# Mutating a minibinder against a ParB-like nuclease

The target is a ParB-like nuclease from Alphaproteobacteria.

Target sequence: MQEIVWREVPFAAGWEDEEPDAVVWIDIKRIDAAWALTDQYIVPGGANGQDSRYQKVGEWFAGNRHCAMPFASFCEIGFQFTDGRHRFAWLRDQGVETMPFQVPPSEATFFKEHFGSKFRRTIL

Starting binder sequence: SEVEATLEEFRQRFREAAGESHEAIKEVLEDLWWVFVEAFLKVDKADGEEKERAEEDLQALYNLFILLLKAFRAILKQ

All structures and changes in binding described here are computed, and none has been checked by measurement.

## 1. Position 30

Problem: How does E to L at position 30, in the binder's second helix, compare with the starting design?

Solution: Predicted affinity is far lower. E30 forms a salt bridge with target R85, hydrogen-bonds to target H86 and rests against target R53. Leucine can make neither polar bond, which probably explains why the mutant cannot be reliably placed on the target.

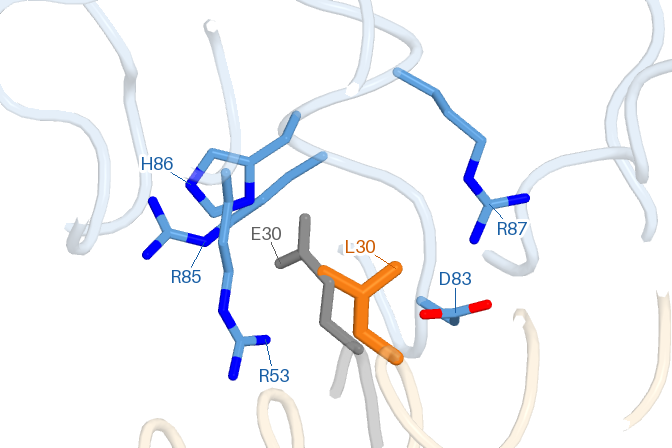
E to L at position 30, with the old side chain gray, the new one orange and target residues, including R53, R85 and H86, blue. Dashes in these pictures mark polar contacts in a single prediction; the description keeps to bonds found in a majority of the models.

## 2. Position 65

Problem: What follows from F to M at position 65, in the binder's third helix?

Solution: The calculation disfavors it. F65 lies against target F71 and D83, whereas the mutant's binding geometry is uncertain. A flexible methionine may be a poor substitute for a flat ring beside another aromatic residue.

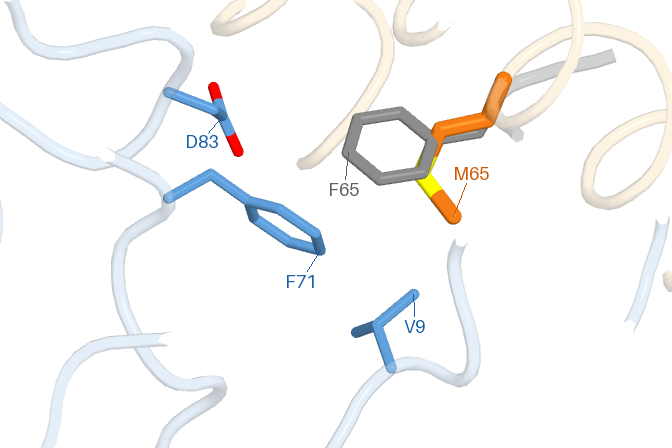
F to M at position 65, with target V9, F71 and D83.

## 3. Position 27

Problem: E to K at position 27 reverses a charge on the second helix. What is the effect?

Solution: The mutant is strongly disfavored by the calculation. E27 touches target R53, so lysine would bring one positive charge toward another. Repulsion is a plausible cause, though the model gives no dependable contacts for K27.

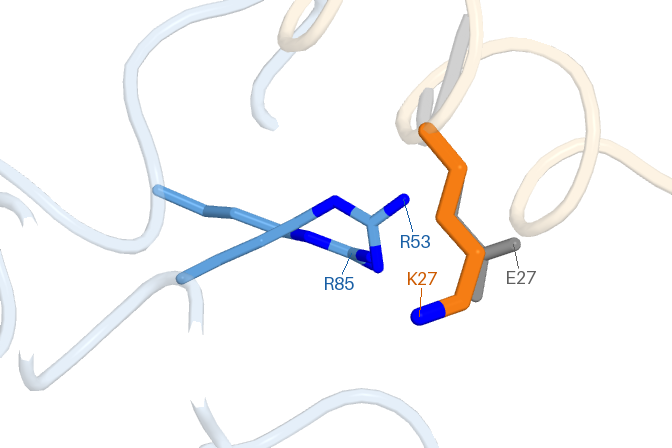
E to K at position 27, overlaid on the earlier design's pose, with target R53 and R85.

## 4. Position 77

Problem: Does K to Q at position 77, near the end of the third helix, alter predicted affinity?

Solution: Yes, predicted affinity is lower. K77 has no consistent contact with the target, and the mutant's placement is uncertain, so the contacts leave this result unexplained.

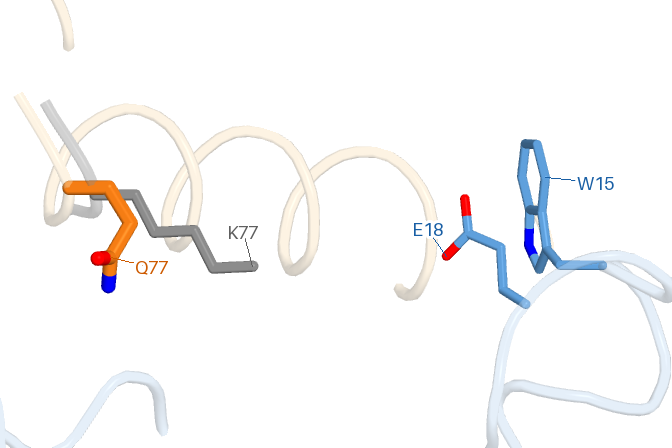
K to Q at position 77, with target W15 and E18.

## 5. Position 31

Problem: How does the second helix respond to D to L at position 31?

Solution: Predicted affinity falls steeply. D31 forms a salt bridge with target R53, and with leucine no clear binding arrangement emerges. The likely cost is leaving that arginine without one of its acidic partners.

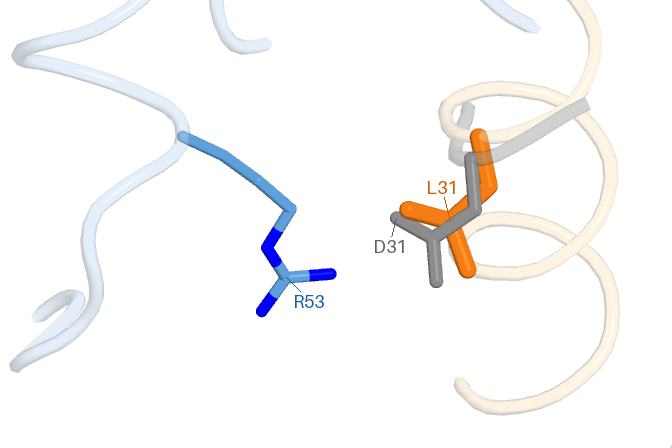
D to L at position 31, with target R53.

## 6. Position 73

Problem: What does R to L at position 73, in the third helix, do?

Solution: The calculation heavily disfavors it. R73 pairs with the negative charge of target D21 and leans on target P104. The mutant's contacts are uncertain, but leucine is shorter and uncharged, so losing the salt bridge probably matters.

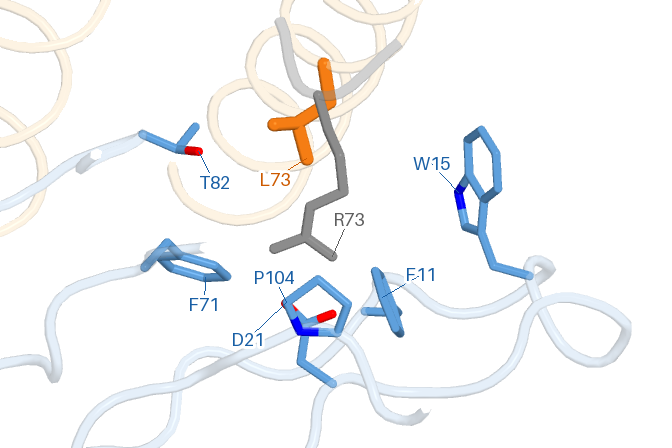
R to L at position 73, with target residues including D21 and P104.

## 7. Position 76

Problem: L to F at position 76 enlarges a nonpolar side chain on the third helix. How does it fare?

Solution: Predicted affinity is much lower, and the starting sequence remains the best design so far. L76 only grazes target S73 and T82. A bulky ring may not fit here, but the mutant's position is too doubtful to show a clash.

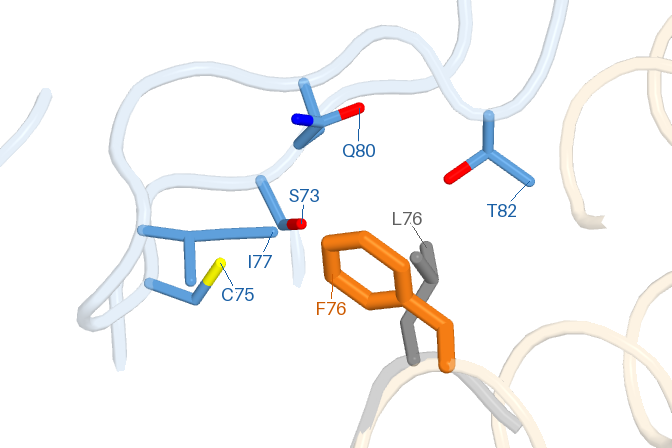
L to F at position 76, with target residues including S73, Q80 and T82.

## 8. Position 37

Problem: What happens with V to M at position 37, in the second helix?

Solution: The calculation favors this mutant, which becomes the best design so far. V37 touches only target W60, while M37 also reaches target H66 and C67. The longer, flexible chain seems to cover surface that valine cannot.

Elsewhere, binder W33 meets target C67, binder L41 meets target W60, and binder E27 gains a salt bridge with target R53. Binder E30 loses its bridge to target R85.

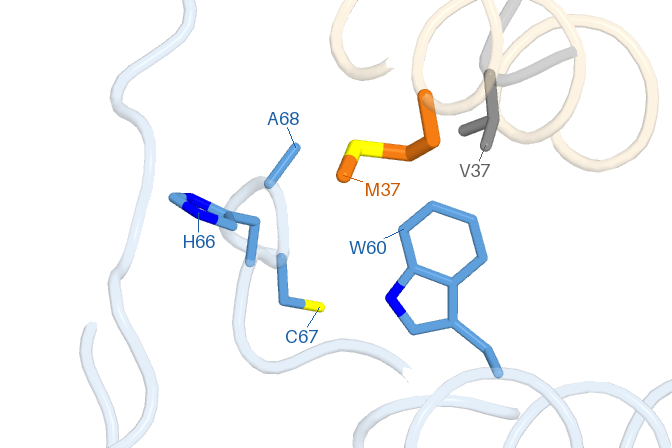
V to M at position 37, with target W60, H66, C67 and A68.

## 9. Position 27

Problem: With M37 in the binder, what is the effect of E to N at position 27?

Solution: Predicted affinity is higher, and N27 is carried forward. Asparagine gives up glutamate's salt bridge with target R53, but still touches that residue and hydrogen-bonds to target R85. A negative charge thus appears optional here: a neutral amide can accept a hydrogen bond from arginine, whereas lysine would repel it.

Binder K26 also no longer holds its charge close to target R85, although salt bridges from binder E23 to target R85 and binder E30 to target R53 are lost.

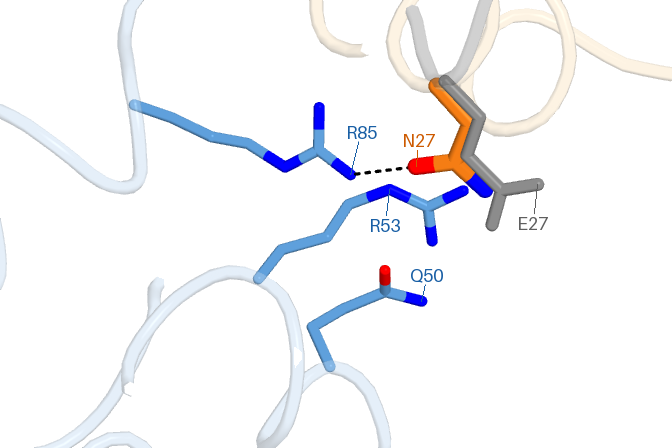
E to N at position 27, with target Q50, R53 and R85.

## 10. Position 69

Problem: How does L to R at position 69, in the third helix, compare with the best design so far?

Solution: It is sharply disfavored by the calculation. Like leucine, arginine lies against target F71 and T82, and it adds a salt bridge with target D21. Burying a charge beside an aromatic ring may cost more than that bridge returns. In addition, binder K26 loses its hydrogen bond to target Q80, and binder E30 approaches the similarly charged target D83.

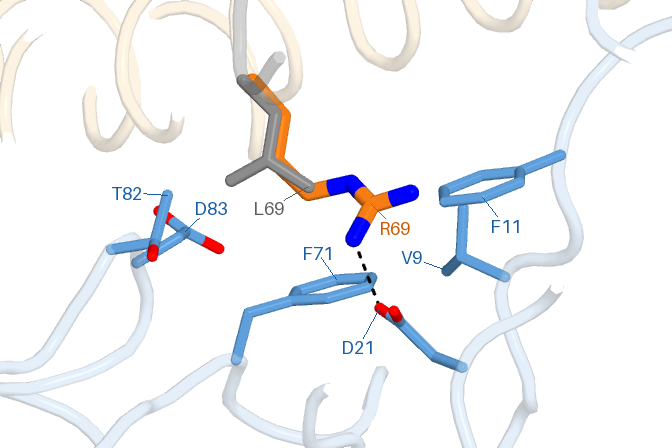
L to R at position 69, with target residues including D21, F71 and T82.

## 11. Position 73

Problem: R to Y at position 73 puts a ring on the third helix. What is the result?

Solution: Predicted affinity drops. Tyrosine settles against target F11 and T82, abandoning arginine's contacts with target D21 and P104. Binder K26 gains a hydrogen bond to the backbone of target F81, apparently too little to compensate. As with leucine here, the missing salt bridge is the likely cause.

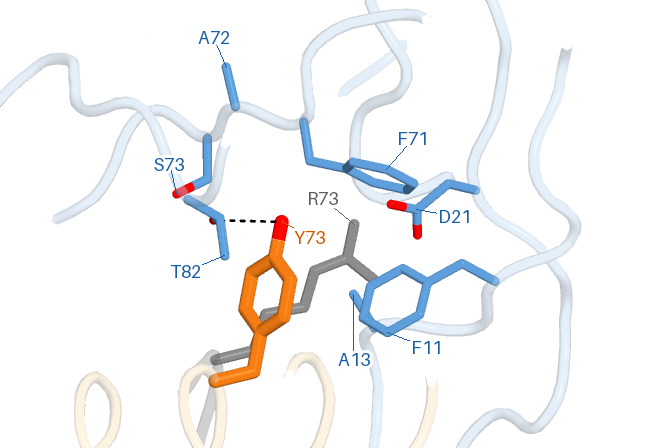
R to Y at position 73, with target residues including F11, D21 and T82.

## 12. Position 69

Problem: What does the calculation make of L to Y at position 69?

Solution: It disfavors the mutation. Tyrosine keeps leucine's contacts with target F71 and T82, and also touches and hydrogen-bonds to target D21. Both tyrosine and arginine reach that aspartate yet fall behind, suggesting that this site prefers a compact, nonpolar side chain.

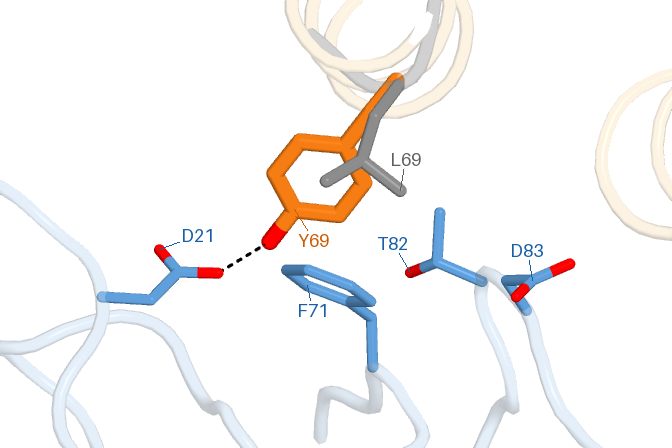
L to Y at position 69, with target D21, F71, T82 and D83.

## 13. Position 13

Problem: R to M at position 13 removes a charge from the binder's first helix. What follows?

Solution: Predicted affinity is essentially unchanged, and the mutation is not kept. R13 sits near the positive target R53, while methionine makes no lasting target contact. Any repulsion relieved is probably weak, perhaps because water screens it.

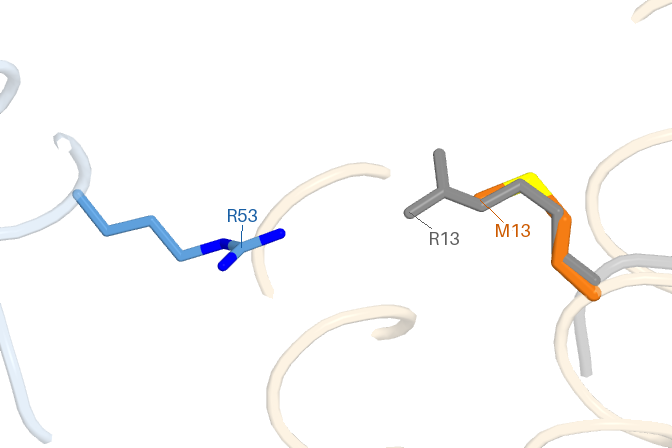
R to M at position 13, with target R53.

## 14. Position 72

Problem: How does F to Q at position 72, in the third helix, fare?

Solution: The mutant has far lower predicted affinity. Both side chains touch target T82, and glutamine adds a hydrogen bond to its backbone. That bond replaces bonds to water and probably cannot repay the loss of a broad nonpolar ring. Among other shifts, binder E30 leaves target R53 and nears the acidic target D83.

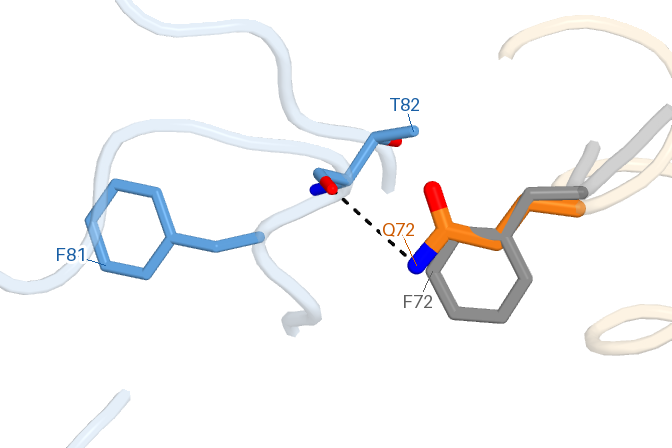
F to Q at position 72, with target F81 and T82.

## 15. Position 40

Problem: How does F to E at position 40, in the second helix, fare?

Solution: The calculation strongly favors it, and E40 joins M37 and N27 in the best design so far. Phenylalanine simply rests against target R7. Glutamate keeps that contact, forms a salt bridge with the arginine and hydrogen-bonds to target H66, so an acid appears to match this polar patch better.

Binder F36 also gains contacts with target V9 and A68, and binder E30 recovers its bridge to target R53. Binder R13 is no longer close to that arginine, while binder Y62 loses its hydrogen bond to the backbone of target P10.

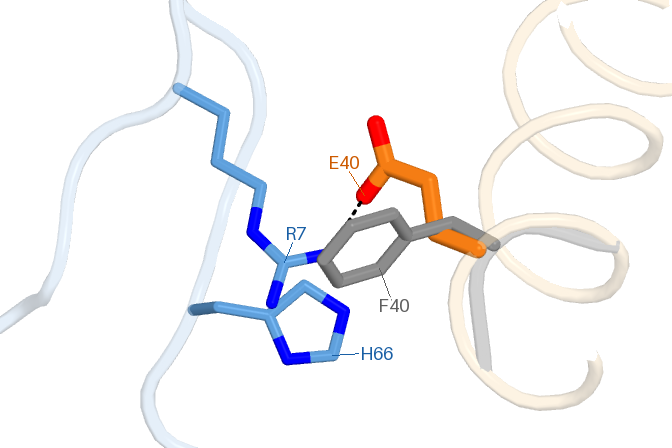
F to E at position 40, with target R7 and H66.

## 16. Position 33

Problem: W to I at position 33 shrinks a side chain on the second helix. What is the effect?

Solution: The calculation shows no clear preference, so W33 stays. Tryptophan touches target C67, A68 and R87; isoleucine keeps the last two and trades C67 for target D83. The backbone of binder M37 also gains a hydrogen bond to target H66, replacing a packing contact. A smaller hydrophobic residue seems sufficient here.

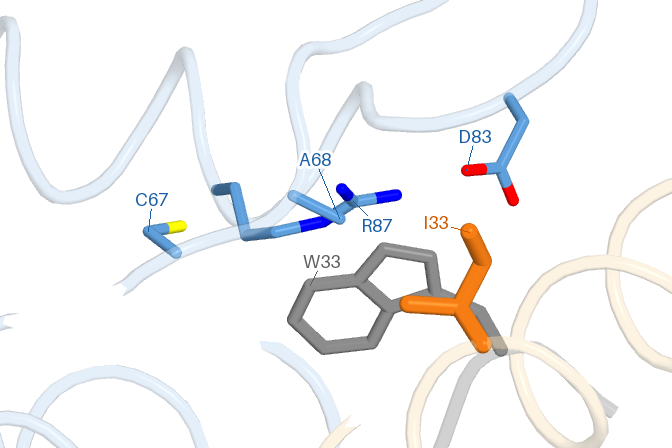
W to I at position 33, with target C67, A68, D83 and R87.

## 17. Position 69

Problem: Now that the binder carries E40, what does L to R at position 69 do?

Solution: Predicted affinity is again far lower, and L69 stays. Arginine retains leucine's contacts with target F71 and T82, this time without a bridge to target D21. Binder I66 loses touch with target F71, and binder E30 switches its salt bridge from target R53 to R85. The same outcome in two backgrounds supports the inference that this site suits a nonpolar residue.

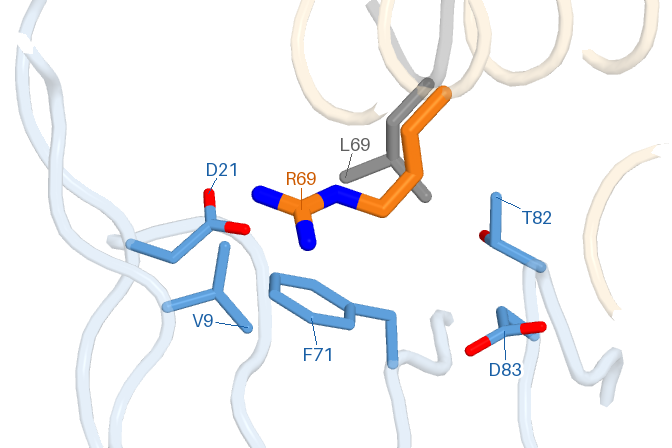
L to R at position 69, with target residues including V9, D21, F71 and T82.

## The resulting design and what the target wants

The best design overall combines V to M at position 37, E to N at position 27 and F to E at position 40. Its predicted affinity is far higher than that of the start, and its interface is modelled with confidence.

Final binder sequence: SEVEATLEEFRQRFREAAGESHEAIKNVLEDLWWVFMEAELKVDKADGEEKERAEEDLQALYNLFILLLKAFRAILKQ

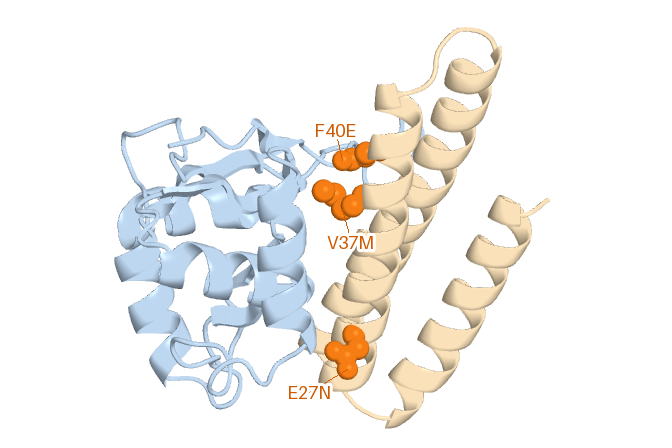
The whole final complex, with the target pale blue, the binder pale orange and side chains that differ from the start as orange spheres.

On the binder's second helix, the predictions favor acids and hydrogen-bond acceptors facing the target's arginines: E40 for target R7, E30 and D31 for target R53, and N27 for target R85. They also favor a long, flexible nonpolar residue at position 37, against target W60, H66 and C67. Position 33 accepts either tryptophan or isoleucine.

On the third helix, they favor aromatic rings at positions 65 and 72 and leucine at 69, together covering target F71 and T82, with arginine at 73 to pair with target D21.

The predictions argue against lysine at binder position 27, leucine in place of the acids at 30 and 31, and uncharged replacements at 73. Phenylalanine at 76 and glutamine at 77 are also disfavored, for less clear reasons. At positions 69 and 72, the predictions favor keeping nonpolar side chains even when a polar replacement offers a new hydrogen bond or salt bridge.